The binder covered a patch of the amino acid-binding ACT domain protein from Campylobacterales where exposed strands and their adjoining loops present aromatic rings and free backbone groups, with charged, mostly acidic side chains around the rim.

The target sequence: MSKIIKQLSVFVENKKGELSDITTLLASSNVSIKSINLSDASDFGILRLIVSDNDKAKAILNEAGFSSRFTDVFAVEVSDHIGSFNSVIKALAKENINIEYTYTLSNAQIGAFIFKVSDRELTHAIKTLESDGINLLSEV

The starting minibinder, 68 residues long: MTKKERAKELYLSFFGDFENPEEQFEKDWKVFEEKGSPGEFKDRKSRSFFLAFMEVIKKVEEYEAKNQ

A model of the two together, with the target as the first chain:
Amino acid sequence: MSKIIKQLSVFVENKKGELSDITTLLASSNVSIKSINLSDASDFGILRLIVSDNDKAKAILNEAGFSSRFTDVFAVEVSDHIGSFNSVIKALAKENINIEYTYTLSNAQIGAFIFKVSDRELTHAIKTLESDGINLLSEV
Amino acid sequence: MTKKERAKELYLSFFGDFENPEEQFEKDWKVFEEKGSPGEFKDRKSRSFFLAFMEVIKKVEEYEAKNQ
Repeated sequence: MSKIIKQLSVFVENKKGELSDITTLLASSNVSIKSINLSDASDFGILRLIVSDNDKAKAILNEAGFSSRFTDVFAVEVSDHIGSFNSVIKALAKENINIEYTYTLSNAQIGAFIFKVSDRELTHAIKTLESDGINLLSEV
Repeated sequence: MTKKERAKELYLSFFGDFENPEEQFEKDWKVFEEKGSPGEFKDRKSRSFFLAFMEVIKKVEEYEAKNQ
């Protein structure tokens, strides 16, 4: 359980001012954004946030009319050595674990990536990577 | 299980902490069933809730495609 990271998934339109409103609300409430990723959808998408205070962020955004849920993800340390990212991908592929998406954990002191796999495969993915000596973050 | 039943089960799993999640599901299901879109809602809250609902529909349809 200590390797499961909570992502805040916010359901947004691709509409002028939506992202600005969200980031302004978080900043004015002293919630820092540790990583952010917007799904690639022409009319709407999912804004994926790793934040300093999950419950506060969710509550503030809900009051402003943004629905959201917590999504379980994990964070993998990846060195700048050639092939380090590929090693992670191959370890999961060997176990037939599909990666739904990945993105950079921008605020990490060490290079790190957020990974989403199905909830059913989450524990298996974490154990697989750890057994291969791949380091996962316990918190972000 | 019908598509609606599967969708409602998943919706409550994802969004059980919404204020009135069963009522919200039924409202958005009716719009979806009538081929509505986010554009029918003019306020942010209704549109964001409908988008959350559509994420559930997407997952249910992906499941159905893989298992049919």

All structures and binding outcomes here were computed, and none was measured.

In the starting model, the binder's third helix lay across this patch, with L51, A52 and E55 gathered around target F11. The first helix and the loop after it reached target K58, S67 and R69. Each variant was compared with the parent sequence, meaning the best design up to that point.

The R44W variant's predicted engagement with the target faded sharply. In the parent, this third-helix arginine formed salt bridges with target E18 and D21, hydrogen-bonded to the backbone of A64 and lay against G65 and F66. Tryptophan has no charge to offer the acidic pair, which probably explains why the variant could not be placed reliably.

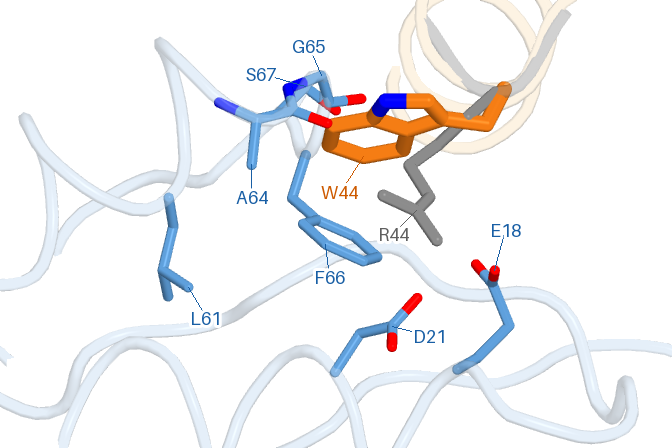
R44W is laid onto the parent's pose near target E18, D21 and A64, with the old side chain gray, the new one orange and target residues blue. The close-ups each come from a single predicted structure, whose polar contacts are dashed; the discussion ignores those that don't recur across predictions.

For S48R, predicted affinity fell far below the parent's. The serine, one turn along the helix, had hydrogen-bonded to the backbones of target F11 and S67 while resting against F66. No credible complex emerged with arginine, presumably because so long a side chain cannot fit where the helix approaches the target's main chain.

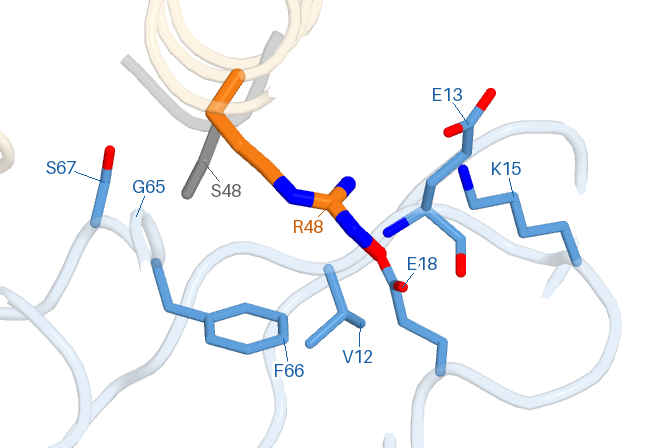
S48R is shown among target V12, E13, F66 and S67.

E55V was flagged for a possible affinity loss in the prediction. The glutamate had leaned on target F11 and I46, and with valine the binding arrangement became uncertain. A hydrophobic residue might seem to suit those neighbours, but valine is short, branched and less comfortable in a helix.

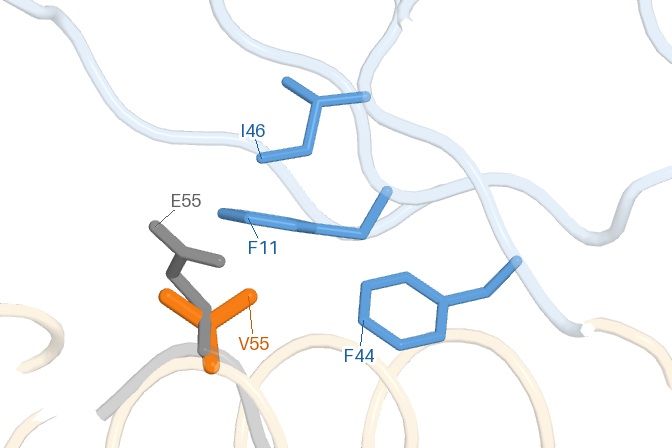
E55V is shown beside target F11, F44 and I46.

With F14Y and F15Y together, modelled engagement held about steady, and the parent was kept. Both first-helix rings still lay against target R69, and residue 15 still met target F11. Elsewhere, binder E55 gained a salt bridge to R69, while S48 and F49 lost some contacts with target S67. The added hydroxyls seemed tolerated, with no net benefit.

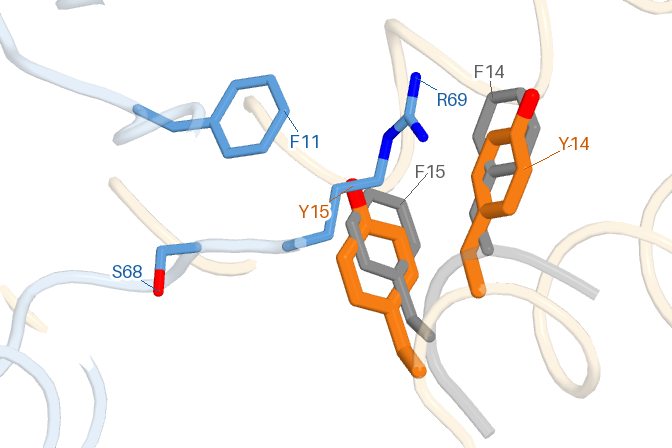
F14Y and F15Y are shown with target F11, S68 and R69.

F18L brought a decline in computed affinity. This loop phenylalanine had rested on target S67, and the leucine variant gave no dependable placement. Leucine keeps the hydrophobic character, so the ring's reach or flat face may have been what mattered.

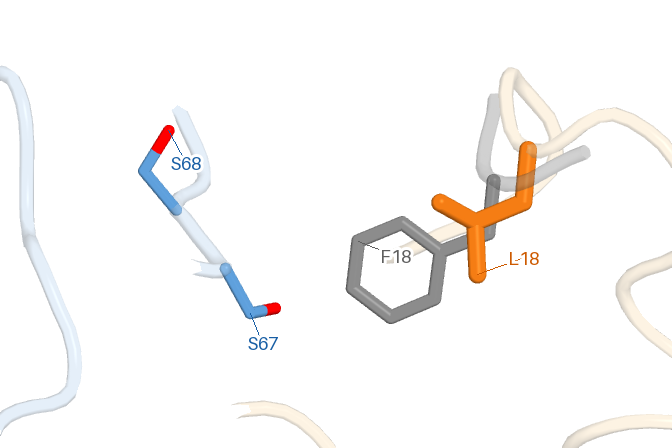
F18L is shown next to target S67 and S68.

The pair D17T and E55D came with a large predicted affinity loss. In the parent, loop residue D17 formed a salt bridge with target K58, and E55 reached target F11 and I46. Threonine removed a charge and aspartate shortened a side chain, leaving the complex poorly defined. Either mutation, or both, could have been responsible.

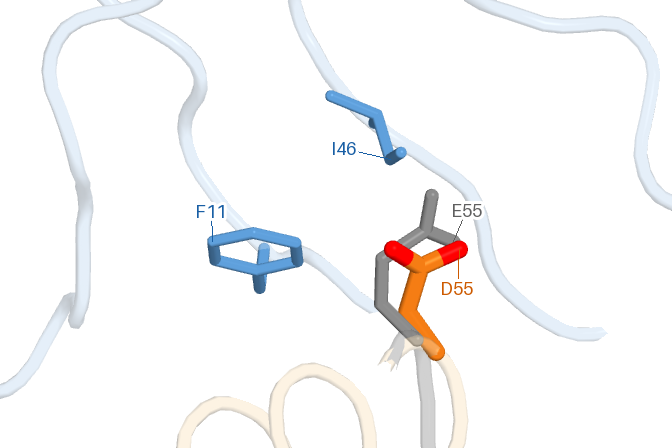
E55D is laid onto the parent's pose beside target F11 and I46.

The P38K variant's engagement was predicted to intensify, and it became the parent sequence. The loop proline had made no consistent target contact, and the lysine only grazed target D43. A positive charge near that acid, or a more relaxed loop, might have helped, but so faint a contact does not settle the cause.

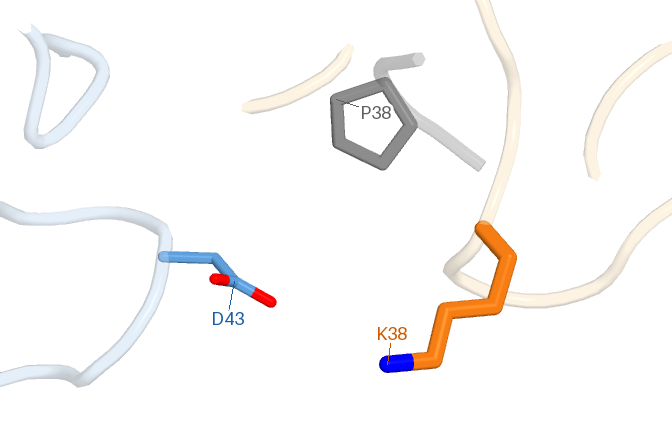
P38K is shown near target D43, with the old binder laid onto the new pose.

F49R improved on that parent's predicted affinity and was also carried forward. The third-helix phenylalanine had lain against target S67, whereas the arginine hydrogen-bonded to it through its own backbone. Binder S48 gave up two bonds to S67 but kept those to the target's main chain. Since the new bond did not use the arginine side chain, the contacts explain little, though positive charge may suit this acid-rimmed patch.

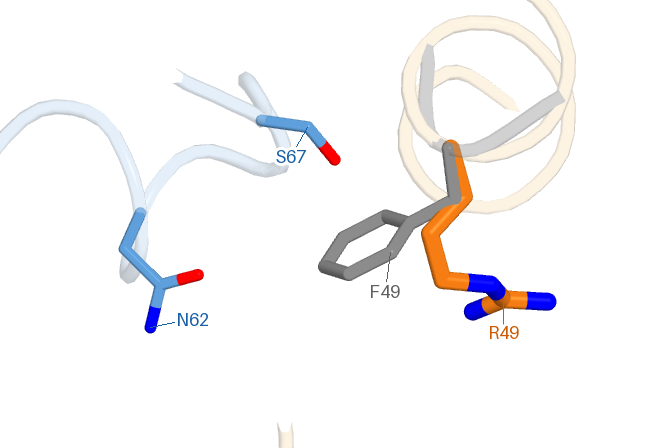
F49R is shown with target N62 and S67.

For E55W, the prediction pointed to a possible loss of affinity. The glutamate had contacted target F11 and I46, while the indole touched F11, F44 and R69. Reaching more neighbours did not help, perhaps because the ring fitted awkwardly or because the acid had been useful near R69.

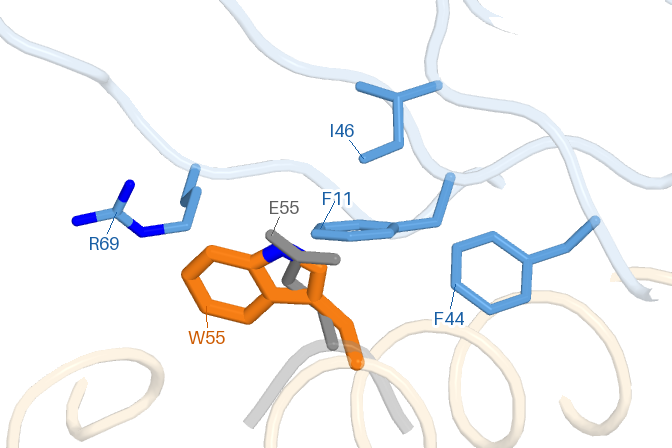
E55W is shown among target F11, F44, I46 and R69.

When F18L was tried on the parent now carrying K38 and R49, modelled engagement faded again. The leucine made no lasting contact with the target, where phenylalanine had met S67. That supported the idea that the ring spanned a gap which leucine could not.

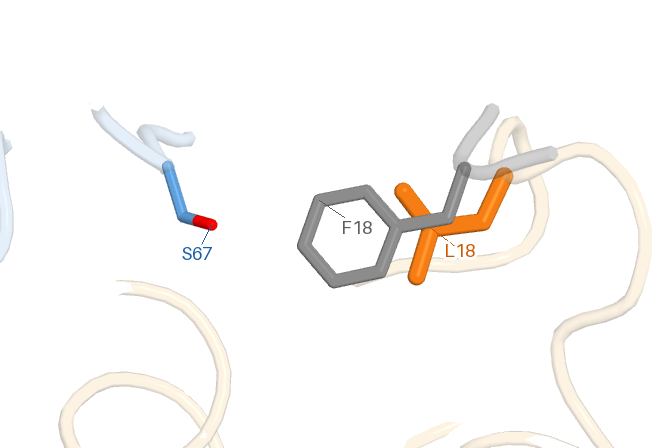
F18L is shown beside target S67.

S48V produced a steep decline in expected affinity. Valine is only a little larger than serine, but it lacks the hydroxyl that bonded to the backbones of target F11 and S67, and no convincing complex was found. Taken with S48R, this suggested a site that needed both small size and hydrogen bonding.

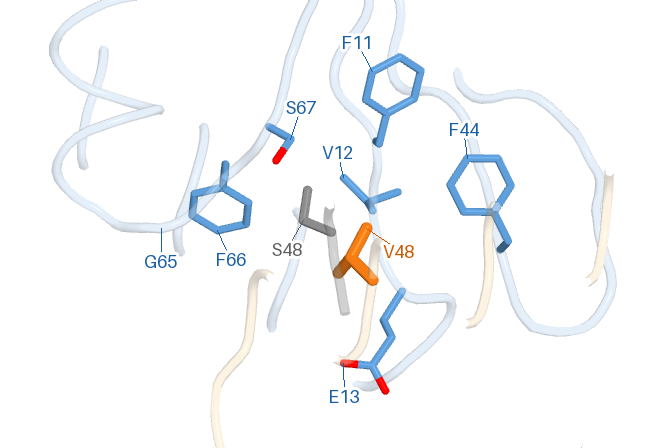
S48V is shown with target F11, V12, F66 and S67.

K45R with R47N registered as a possible affinity gain in the prediction, and both entered the parent sequence. On the third helix, R45 kept the lysine's contact with target G65 and added hydrogen bonds to the backbones of N62 and E63, near the end of a target helix where carbonyls can welcome a guanidinium.

Binder R47 had formed a salt bridge with target E13 but also sat close to the positive K15. Asparagine hydrogen-bonded to E13 without that repulsion. Meanwhile, binder R49 lost its backbone bond to target S67. Both mutations were chemically plausible contributors, and neither was tested alone.

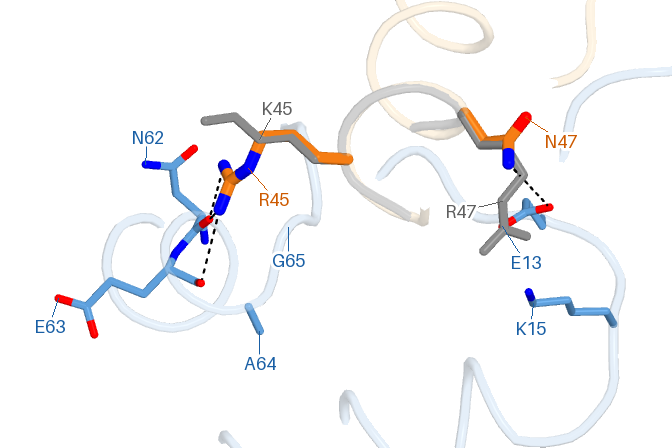
K45R and R47N are shown with target E13, K15, N62, E63 and G65.

The R49E variant's computed engagement dropped markedly. Arginine had by now only brushed target S67, yet with glutamate the position made no regular contact and the binder shifted on the target. Losing so light a touch hardly accounts for the effect. The ordering of arginine over phenylalanine, and far over glutamate, suggested longer-range electrostatics.

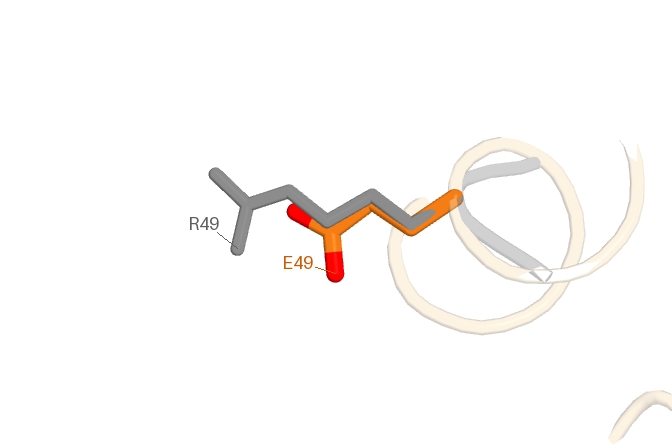
R49E is shown with the old binder laid onto the new pose and no target residue near enough to draw.

N47D left predicted affinity far short of the parent's. Aspartate has nearly the shape of asparagine, but it replaced a hydrogen-bond donor to target E13 with a negative charge. Repulsion between the two acids was the likely reason that no reliable arrangement appeared.

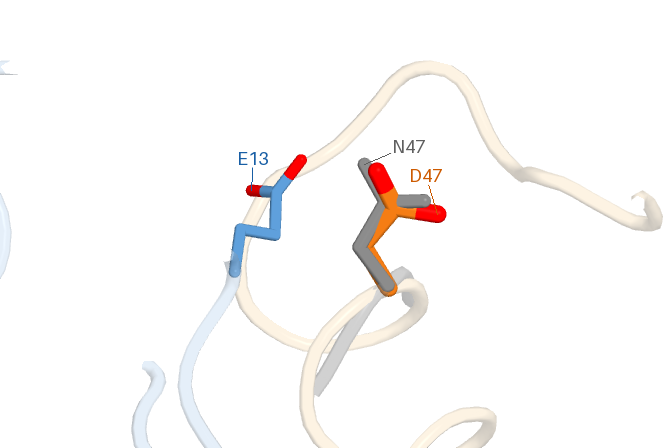
N47D is laid onto the parent's pose beside target E13.

K59Q was predicted to make little if any difference to affinity, and the parent stood. The lysine, late in the third helix, had only skimmed target E100, and glutamine made no persistent contact. There was apparently little to lose at this edge.

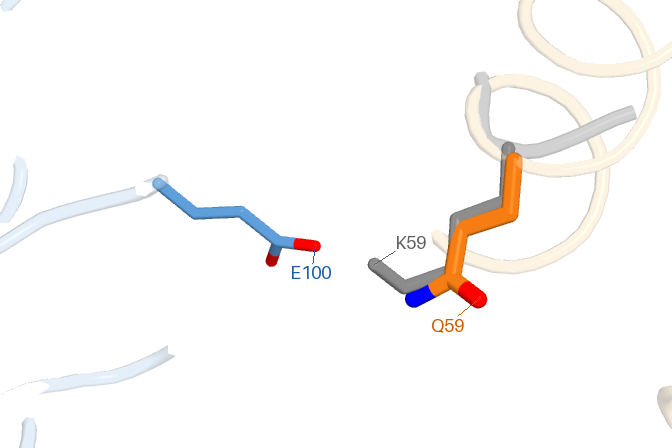
K59Q is shown near target E100.

With R45P, modelled engagement weakened greatly. The hydrogen bonds to target N62 and E63 and the contact with G65 disappeared, leaving only glancing contacts with K15 and A64. Proline also lacks a backbone amide hydrogen and may have distorted the helix right beside binder R44.

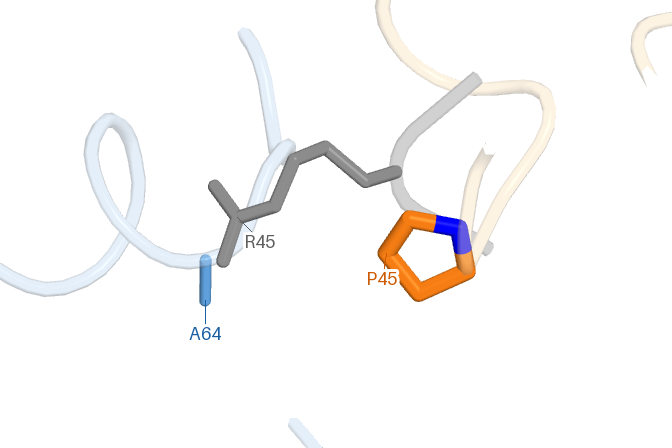
R45P is shown near target A64, with the old binder laid onto the new pose.

F14W showed no real departure from the parent's predicted affinity and was not kept. Tryptophan lay against target R69, as phenylalanine and tyrosine had. Binder R49 gained a hydrogen bond to target S67, E55 a contact with target I46, and K59 a salt bridge with target E100, but these added up to no clear advantage.

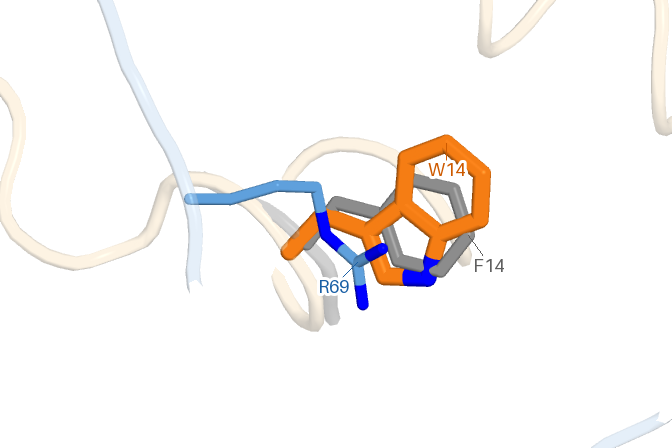
F14W is shown against target R69.

The best design carried P38K, K45R, R47N and F49R. It had a confidently modelled interface and was predicted to bind far better than the start.

Its sequence: MTKKERAKELYLSFFGDFENPEEQFEKDWKVFEEKGSKGEFKDRRSNSRFLAFMEVIKKVEEYEAKNQ

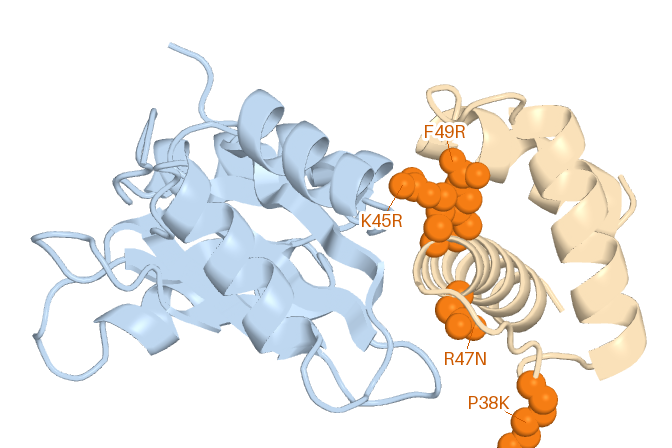
The whole final complex is shown with the target pale blue, the binder pale orange and the side chains at P38K, K45R, R47N and F49R as orange spheres.

The predictions favored a third helix anchored by precise polar contacts. That meant arginine at binder position 44 for target E18 and D21, and a small serine at 48 for the target's backbone. Arginine at 45, reaching the target's helix end, and neutral asparagine at 47, facing target E13, were favored as a pair. Positive residues were preferred at 38 and 49 despite little direct contact.

Around target F11 and F44, binder L51, A52 and M54 supplied nonpolar contact, though they were never varied, and glutamate did best of the residues tried at 55. Position 18 favored phenylalanine over leucine, while 14 and 15 accepted the other aromatics tried. The predictions argued against acids at 47 or 49, a bulky or nonpolar residue at 48, proline at 45, and trading the charge at 44 for an aromatic ring.